# A nanobody against an alpha-D-phosphohexomutase C-terminal domain

Charged side chains give up favorable contact with water when a binder covers them, and that cost has to be repaid. This is the problem posed by a largely helical site on an alpha-D-phosphohexomutase C-terminal domain-containing protein from Gammaproteobacteria, where acids and lysines are mixed with a few nonpolar groups. All structures and outcomes here come from computer prediction, with nothing measured in an assay.

Target sequence: MIPWLLVAGIMSSSGKPLSELVNDRMKLFPCSGEINRKLTDPRGALEVIREHYSADALCVDETDGLSFEFTDWRFNLRMSNTEPVIRLNVESRGDPALMTKQTDEILALLKDQ

Starting nanobody: QVQLVESGGGLVQAEGSLRLSCLVSGDVDDDSLLGWYRQAPGKQREFVARIRTARNTHYADSVRGRFTISKDNSKKTLYLQMGSLQPEDTAVYYCRLIIEDGYWGQGTQVTVSS

Folding the sequences together gives this model.
Amino acid sequence: MIPWLLVAGIMSSSGKPLSELVNDRMKLFPCSGEINRKLTDPRGALEVIREHYSADALCVDETDGLSFEFTDWRFNLRMSNTEPVIRLNVESRGDPALMTKQTDEILALLKDQ
Amino acid sequence: QVQLVESGGGLVQAEGSLRLSCLVSGDVDDDSLLGWYRQAPGKQREFVARIRTARNTHYADSVRGRFTISKDNSKKTLYLQMGSLQPEDTAVYYCRLIIEDGYWGQGTQVTVSS
Repeated sequence: MIPWLLVAGIMSSSGKPLSELVNDRMKLFPCSGEINRKLTDPRGALEVIREHYSADALCVDETDGLSFEFTDWRFNLRMSNTEPVIRLNVESRGDPALMTKQTDEILALLKDQ
Repeated sequence: QVQLVESGGGLVQAEGSLRLSCLVSGDVDDDSLLGWYRQAPGKQREFVARIRTARNTHYADSVRGRFTISKDNSKKTLYLQMGSLQPEDTAVYYCRLIIEDGYWGQGTQVTVSS
């Protein structure tokens, strides 16, 4: 499931300002924000993440980097087109601790590359 | 805070086997990602294996099929069963809690003689 399509629908029907809708969404779907890391081998790091998470993912979309969805959380990991930088976004369903835990784990695996 | 203490290293002949243990103490969930890394003389530390659950394990290509990682959550212990050991496996082996600023053990030496 893509939570952003749901958010767009709520925004259209609710009449709330964007800032309030963003705050409401963050309570339902805690997120890491965009985390950037400069890496020696960003492509190798992407492959490690793909290998690590593929067996457990419910949905995989590689249209814009790696977008993996799990029962209660998801992430997107992509390379910058212009710098040796990887960009990570992690989100959970109502569980800030899960979001933080998975973020720290992904960052650790990236740093090993 | 977390502490990791490796044991079970030693001298073994090529084609031999060893089992490494890592006692984990502190605030570590049954669901935490734990792993083994190694550092040979003059080389950078490299990944060996990692585990979350019995069905979620990953290995470096150089050890796949020869090494088996496992853990016993009731004993707070991570294991590495090393088989078909070769001289190239000679290294200090480290246990790690895999988080960004993760915790490392002090290491246990494994030496494989020909």

Residues are numbered sequentially along each chain, without an antibody numbering scheme. Swaps are always in the binder, and the residues they touch belong to the target. Each variant is built on and compared with the parent sequence, the best design up to that point.

## 1. Positions 31, 58, 98 and 100

The swaps are Asp31 to Asn, His58 to Tyr, Ile98 to Val and Glu100 to Asp. Asp31 forms a salt bridge with target Lys101, His58 rests on Glu51 and hydrogen-bonds to His52, and Ile98 grazes Glu105, Ala108 and Leu109. Glu100 pairs with target Arg37 and touches Leu107, but lies near the like charge of Asp104.

The variant is a better predicted binder and becomes the parent sequence. Val98 packs on Leu109, while Asp100 pairs with Lys111 and keeps a backbone bond to Asp104 without the close approach of acids. Tyr58 retains the packing and the bond to the His52 backbone, and Asn31 gives up the salt bridge. Elsewhere, binder Arg50 gains target Asp112 and binder Asn56 loses its bond to target Asp56. Relief of repulsion may help, but no single swap can be credited.

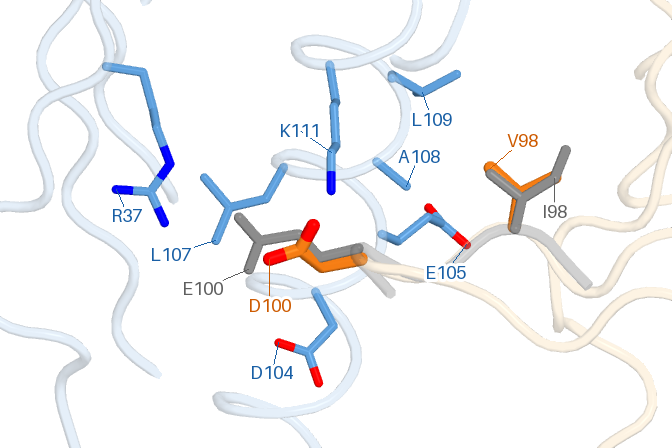
Glu100 to Asp and Ile98 to Val, with old side chains gray, new ones orange, and target residues including Arg37, Asp104, Leu109 and Lys111 blue. Here and below, any dashes link polar atoms that lie close in one sampled model; some don't hold up in repeat predictions, and the text doesn't count them.

## 2. Position 50

Arg50, in CDR2, is swapped to Tyr. The arginine hydrogen-bonds to target His52, lies against Leu109 and forms a salt bridge with Asp112.

Predicted affinity falls sharply, and the swap is dropped. No reliable binding pose emerges. A rigid, neutral ring probably cannot replace a side chain that offers both a flexible stem for packing and a charged tip.

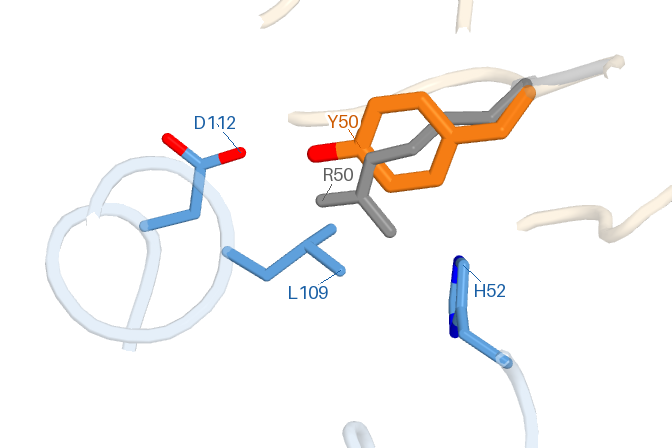
Arg50 to Tyr, overlaid on the parent pose beside target His52, Leu109 and Asp112.

## 3. Positions 50 and 58

Arg50 to Val is combined with Tyr58 to Leu. Both old residues hydrogen-bond to target His52; Arg50 also reaches Leu109 and Asp112, and Tyr58 covers Glu51.

This variant ranks far worse and is set aside. Its placement on the target is uncertain. Neither aliphatic side chain can hydrogen-bond or pair with an acid, which may explain the loss, though their shares are unknown.

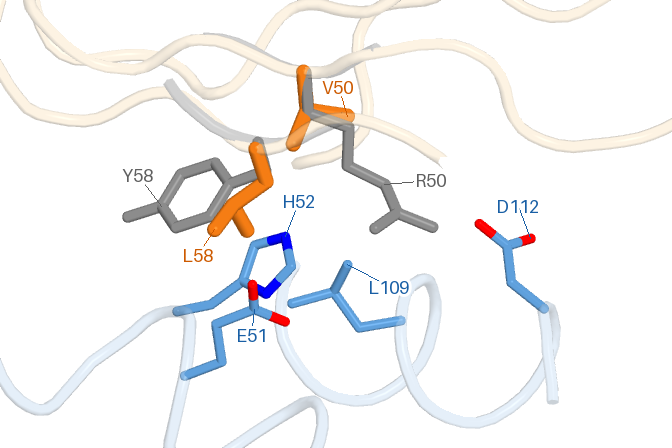
Tyr58 to Leu and Arg50 to Val on the parent pose, with target Glu51, His52, Leu109 and Asp112.

## 4. Position 96

Arg96 to Lys alters the CDR3 residue that forms a salt bridge with target Asp112.

The swap is predicted to be severely damaging, so Arg96 stays. The complex cannot be modelled with confidence. Since the charge is unchanged, the contact seems to need arginine's reach or its flat guanidinium group, which can engage both oxygens of a carboxylate.

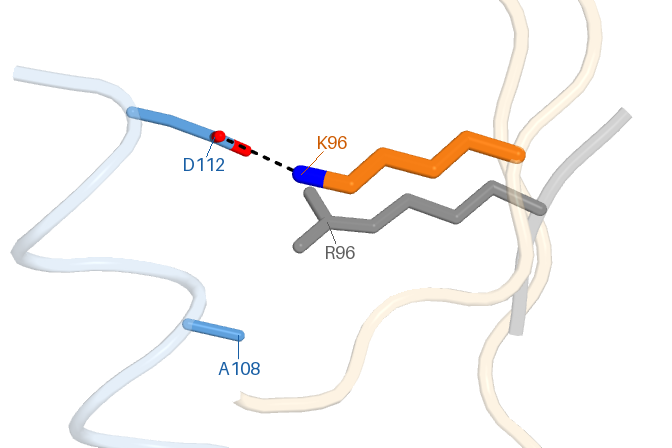
Arg96 to Lys near target Ala108 and Asp112.

## 5. Positions 29 and 33

In CDR1, Asp29 goes to Asn and Leu33 to Met. Asp29 only brushes target Lys101, whereas Leu33 packs against His52, Glu105 and Leu109 and makes a backbone hydrogen bond with Glu105.

The result is a much poorer predicted binder, and the parent sequence stands. There is no dependable pose. Methionine may fit less snugly than branched leucine, but the lost charge at position 29 could also matter.

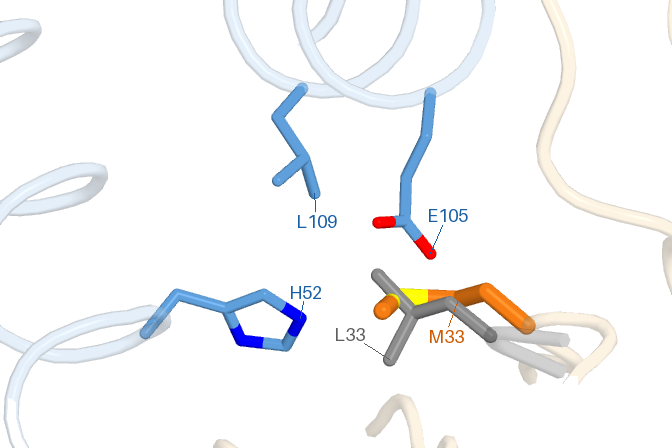
Leu33 to Met among target His52, Glu105 and Leu109.

## 6. Position 56

Asn56, in CDR2, is swapped to Arg. The asparagine makes only glancing contact with target Ala55 and Asp56.

The change is predicted to be advantageous and is carried forward. Arg56 packs on Ala55 and forms a salt bridge with Asp56, and binder Asp29 now pairs with target Lys101. The longer, positive side chain likely engages an acid that asparagine left mostly unused.

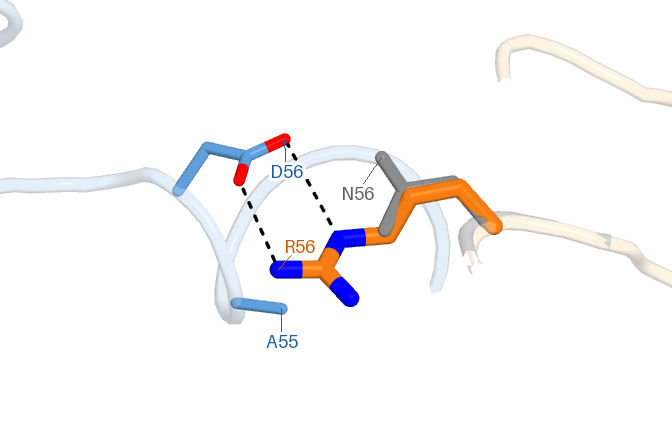
Asn56 to Arg beside target Ala55 and Asp56.

## 7. Positions 54, 58, 98 and 100

Ala54 to Val accompanies three reversions: Tyr58 to His, Val98 to Ile and Asp100 to Glu. Ala54 has no steady contact. Tyr58 lies on target Glu51 and His52, Val98 on Leu109, and Asp100 meets Asp104, Leu107 and Lys111.

Together they are predicted to destabilize the complex greatly, and none is kept. Val54 stays out of contact and Ile98 still touches Leu109, but His58 leaves Glu51, and Glu100 trades Lys111 for Arg37 while crowding the charge of Asp104. Binder Leu33 also loses Leu109, Arg50 loses Asp112 and Arg56 loses Ala55, suggesting a loosening across the interface.

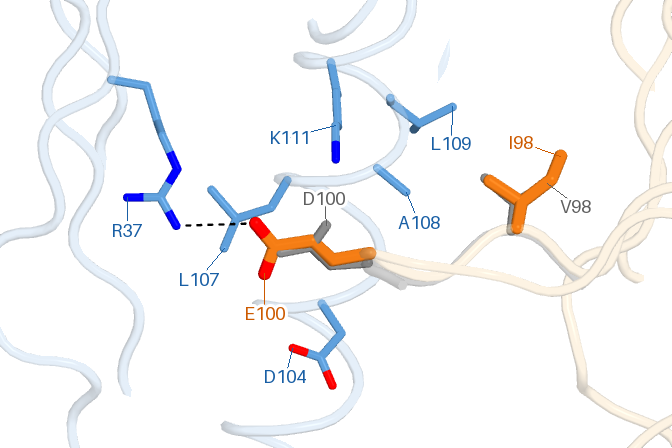
Asp100 to Glu and Val98 to Ile, with target Arg37, Asp104, Leu109 and Lys111.

## 8. Positions 33, 50, 96 and 99

This variant has Leu33 to Gln, Arg50 to Lys, Arg96 to Met and Ile99 to Val. Leu33 and Arg50 both touch target His52 and Leu109, both arginines pair with Asp112, and Ile99 packs on Asp104.

It ranks far below the parent sequence and is discarded. With no trustworthy pose, the cause is open, though altering both arginines at Asp112 and making position 33 polar are plausible costs.

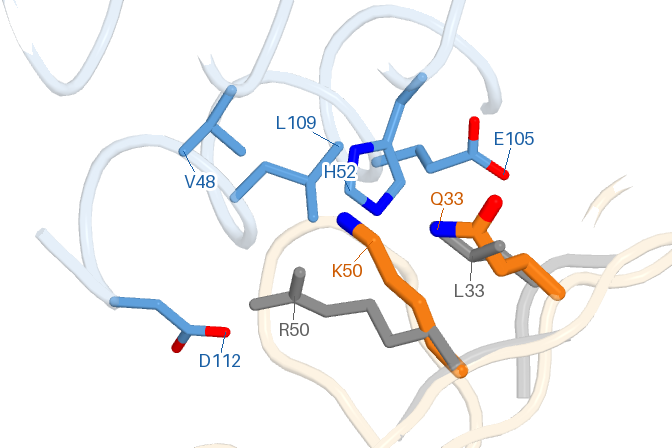
Arg50 to Lys and Leu33 to Gln on the parent pose, near target His52, Glu105, Leu109 and Asp112.

## 9. Position 99

Ile99 to Val, made alone, shortens the CDR3 side chain that rests on target Asp104.

The swap is predicted to be tolerated, with essentially no change, and the parent sequence keeps Ile99. Val99 just skims Asp104, Glu105 and Ala108. Nonpolar packing on this acidic patch apparently contributes little.

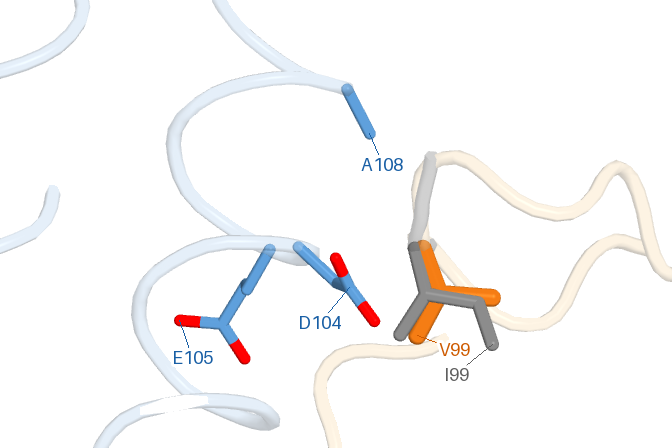
Ile99 to Val next to target Asp104, Glu105 and Ala108.

## 10. Positions 52 and 58

The swaps are Arg52 to Ser and Tyr58 to Phe. Binder Arg52 forms a salt bridge with target Glu105, and Tyr58 packs on target Glu51 and His52, bonding to the latter's backbone.

Predicted affinity falls steeply, and neither swap is retained. The binder has no well-supported pose. Losing the salt bridge is a likely cause, but it cannot be separated from losing the tyrosine hydroxyl.

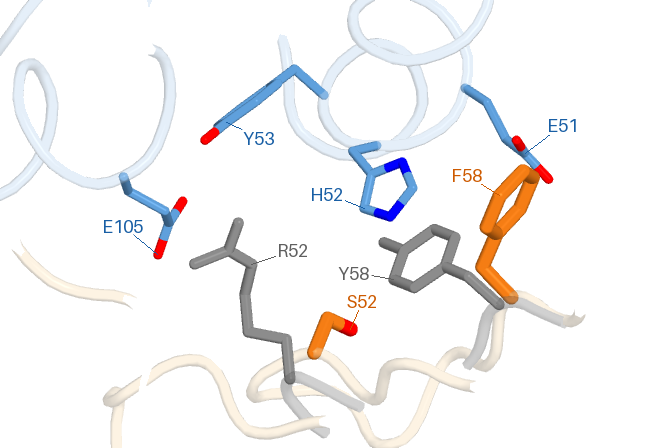
Tyr58 to Phe and Arg52 to Ser on the parent pose, with target Glu51, His52 and Glu105.

## 11. Positions 99 and 101

Ile99 to Ser is paired with Asp101 to Asn. Ile99 packs on target Asp104, and binder Asp101 forms a salt bridge with target Lys111.

Predicted affinity rises, making this the parent sequence. Ser99 has only faint contacts, Asn101 hydrogen-bonds to Asp104, and binder Tyr58 loses its bond to the His52 backbone. A neutral amide may suit this acidic neighborhood better than another carboxylate, especially as Asp100 already pairs with Lys111. Serine may contribute too.

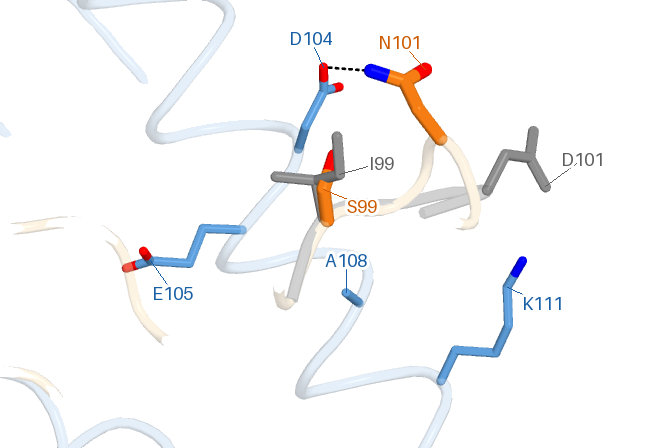
Ile99 to Ser and Asp101 to Asn, with target Asp104, Glu105, Ala108 and Lys111.

## 12. Positions 58 and 101

Tyr58 becomes Pro and Asn101 becomes Leu. The tyrosine covers target Glu51 and His52, and the asparagine hydrogen-bonds to Asp104.

The variant ranks far worse and goes no further. Its pose is unresolved. Proline removes the aromatic surface and may distort the backbone, while leucine cannot reproduce the amide's bond; either could be responsible.

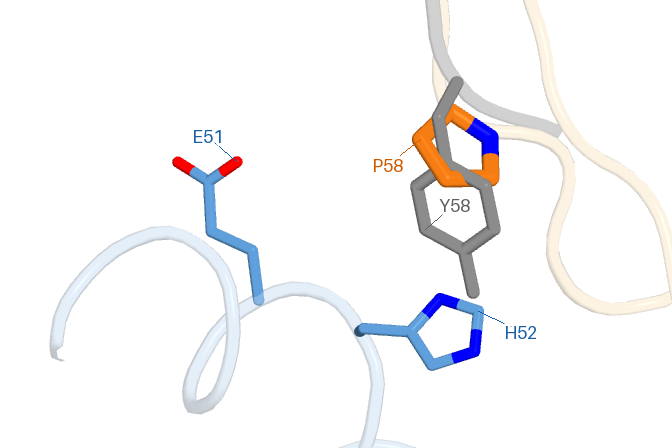
Tyr58 to Pro beside target Glu51 and His52.

## 13. Positions 33 and 99

Leu33 goes to Glu and Ser99 to Asp. Leu33 sits against target His52, Glu105 and Leu109, while Ser99 lightly touches Asp104, Glu105 and Ala108.

The pair is predicted to be highly damaging and is not adopted. No convincing complex is modelled. Both swaps would bring negative charge toward target acids, so repulsion probably adds to the loss of leucine packing.

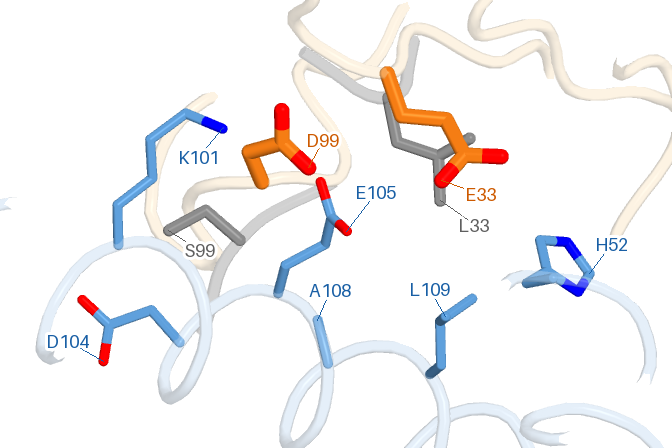
Leu33 to Glu and Ser99 to Asp on the parent pose, near target His52, Asp104, Glu105 and Leu109.

## 14. Positions 33, 56, 58 and 96

The swaps are Leu33 to Gln, Arg56 to Thr, Tyr58 to His and Arg96 to Asp. Leu33 and Tyr58 pack around target His52, and the arginines pair with target Asp56 and Asp112, respectively.

This is a far poorer predicted binder, leaving the parent sequence in place. The pose is unreliable. Removing the arginines and putting an acid opposite Asp112 would be expected to hurt, although no swap is isolated.

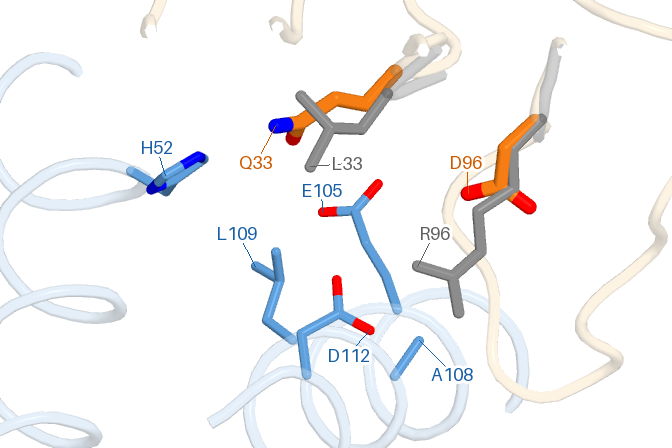
Leu33 to Gln and Arg96 to Asp on the parent pose, with target His52, Glu105, Leu109 and Asp112.

## 15. Position 99

Ser99 to Arg replaces a small residue at the fringe of target Asp104, Glu105 and Ala108.

The swap is predicted to destabilize the complex strongly, so Ser99 remains. Despite the nearby acids, Arg99 ends up close to target Lys101. Repulsion is the likely reason: a long side chain can carry its charge past the nearest partners.

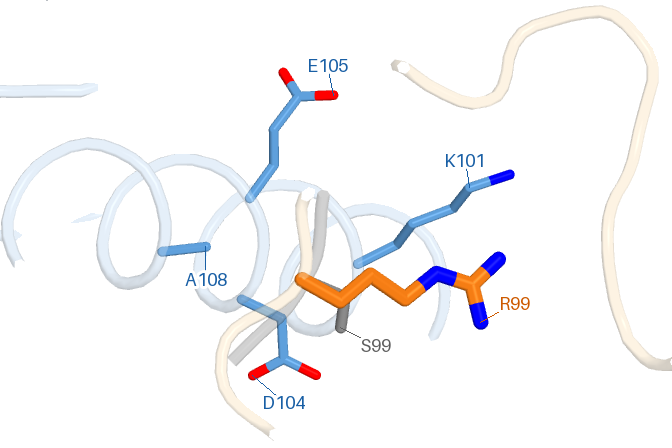
Ser99 to Arg near target Lys101, Asp104 and Glu105.

## 16. Positions 54, 55, 98 and 100

Ala54 to Pro and Arg55 to Asp join Val98 to Ile and Asp100 to Glu. The first two positions have no steady target contact. Val98 packs on Leu109, and Asp100 meets Asp104, Leu107 and Lys111.

Predicted affinity falls a long way, and all four are dropped. Pro54 and Asp55 remain out of contact, Ile98 hardly reaches Leu109, and Glu100 again pairs with target Arg37 while approaching the charge of Asp104. Binder Tyr58 regains its bond to the His52 backbone, but Leu33 loses Leu109 and Arg50 loses Asp112. These losses echo variant 7 and implicate the shared CDR3 swaps, without clearing the others.

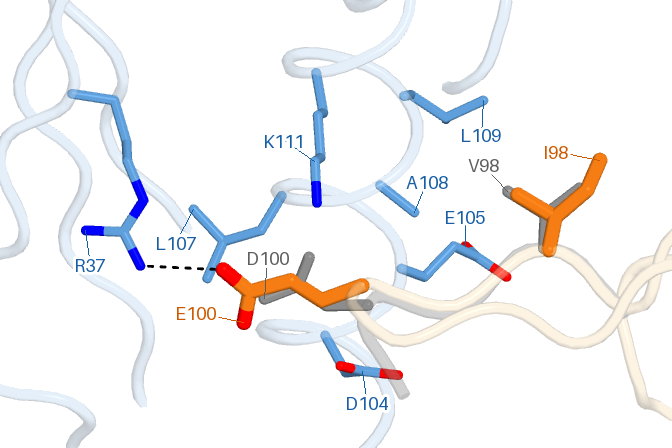
Asp100 to Glu and Val98 to Ile among target Arg37, Asp104, Leu109 and Lys111.

## 17. Position 96

Arg96, a salt-bridge partner of target Asp112, is swapped to Phe.

The variant ranks much worse and is not kept. Phe96 makes no lasting contact. Binder Tyr58 and Asp100 gain hydrogen bonds involving backbone, but Asp100 also nears the like charge of Asp104. Taken with the lysine result, this suggests a specific need for arginine here.

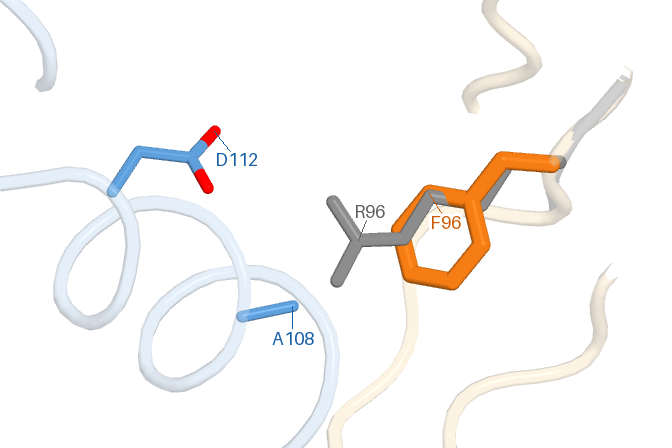
Arg96 to Phe beside target Ala108 and Asp112.

## 18. Positions 32, 50, 58 and 98

The swaps are Ser32 to Gly, Arg50 to Tyr, Tyr58 to Met and Val98 to Arg. Ser32 brushes target Lys101 and Glu105, Arg50 spans His52, Leu109 and Asp112, Tyr58 covers Glu51 and His52, and Val98 touches Leu109.

The combination is predicted to be very damaging and is discarded. No confident placement is found. Arg50 to Tyr was costly alone in variant 2 and may be enough to explain this.

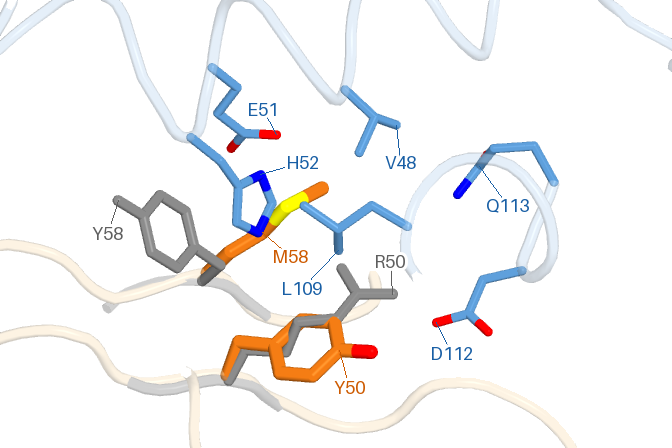
Arg50 to Tyr and Tyr58 to Met on the parent pose, with target Glu51, His52, Leu109 and Asp112.

## What the predictions favor

The best design is variant 11, a far better predicted binder than the start, with a confidently modelled interface. It carries Asn31, Arg56, Tyr58, Val98, Ser99, Asp100 and Asn101.

Final sequence: QVQLVESGGGLVQAEGSLRLSCLVSGDVDDNSLLGWYRQAPGKQREFVARIRTARRTYYADSVRGRFTISKDNSKKTLYLQMGSLQPEDTAVYYCRLVSDNGYWGQGTQVTVSS

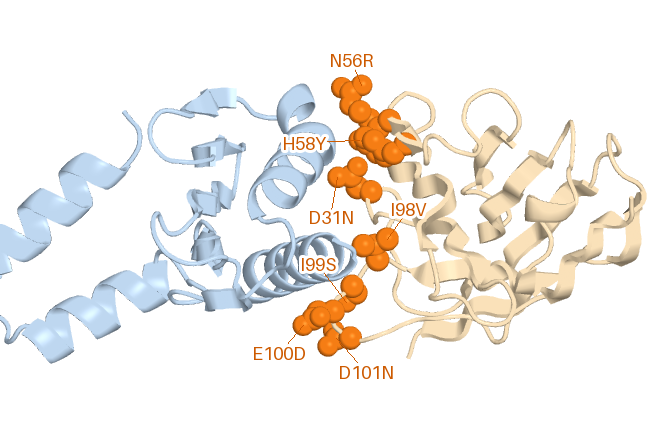
The final complex, with the target pale blue, the binder pale orange, and side chains that differ from the start as orange spheres.

The predictions favor binder arginines facing the target's acids. Single swaps support Arg50 and Arg96 at Asp112, which binder Tyr37 also hydrogen-bonds, and Arg56 at target Asp56. Binder Arg52 pairs with Glu105, though it is never changed alone.

Evidence from combined swaps favors compact nonpolar side chains, Leu33 and Val98, against target Leu109, and an aromatic Tyr58 over Glu51 and His52. Short acids at binder positions 29 and 100 meet target Lys101 and Lys111, while a neutral amide at binder position 101 suits Asp104. Position 99 appears to need little packing and does well with a small, uncharged side chain.

The changes to avoid, by these predictions, are replacing Arg50 or Arg96 (even with lysine at 96), making Leu33 polar, lengthening Val98 and Asp100 together, and placing a charge where it can reach a like one, as Arg99 does with target Lys101.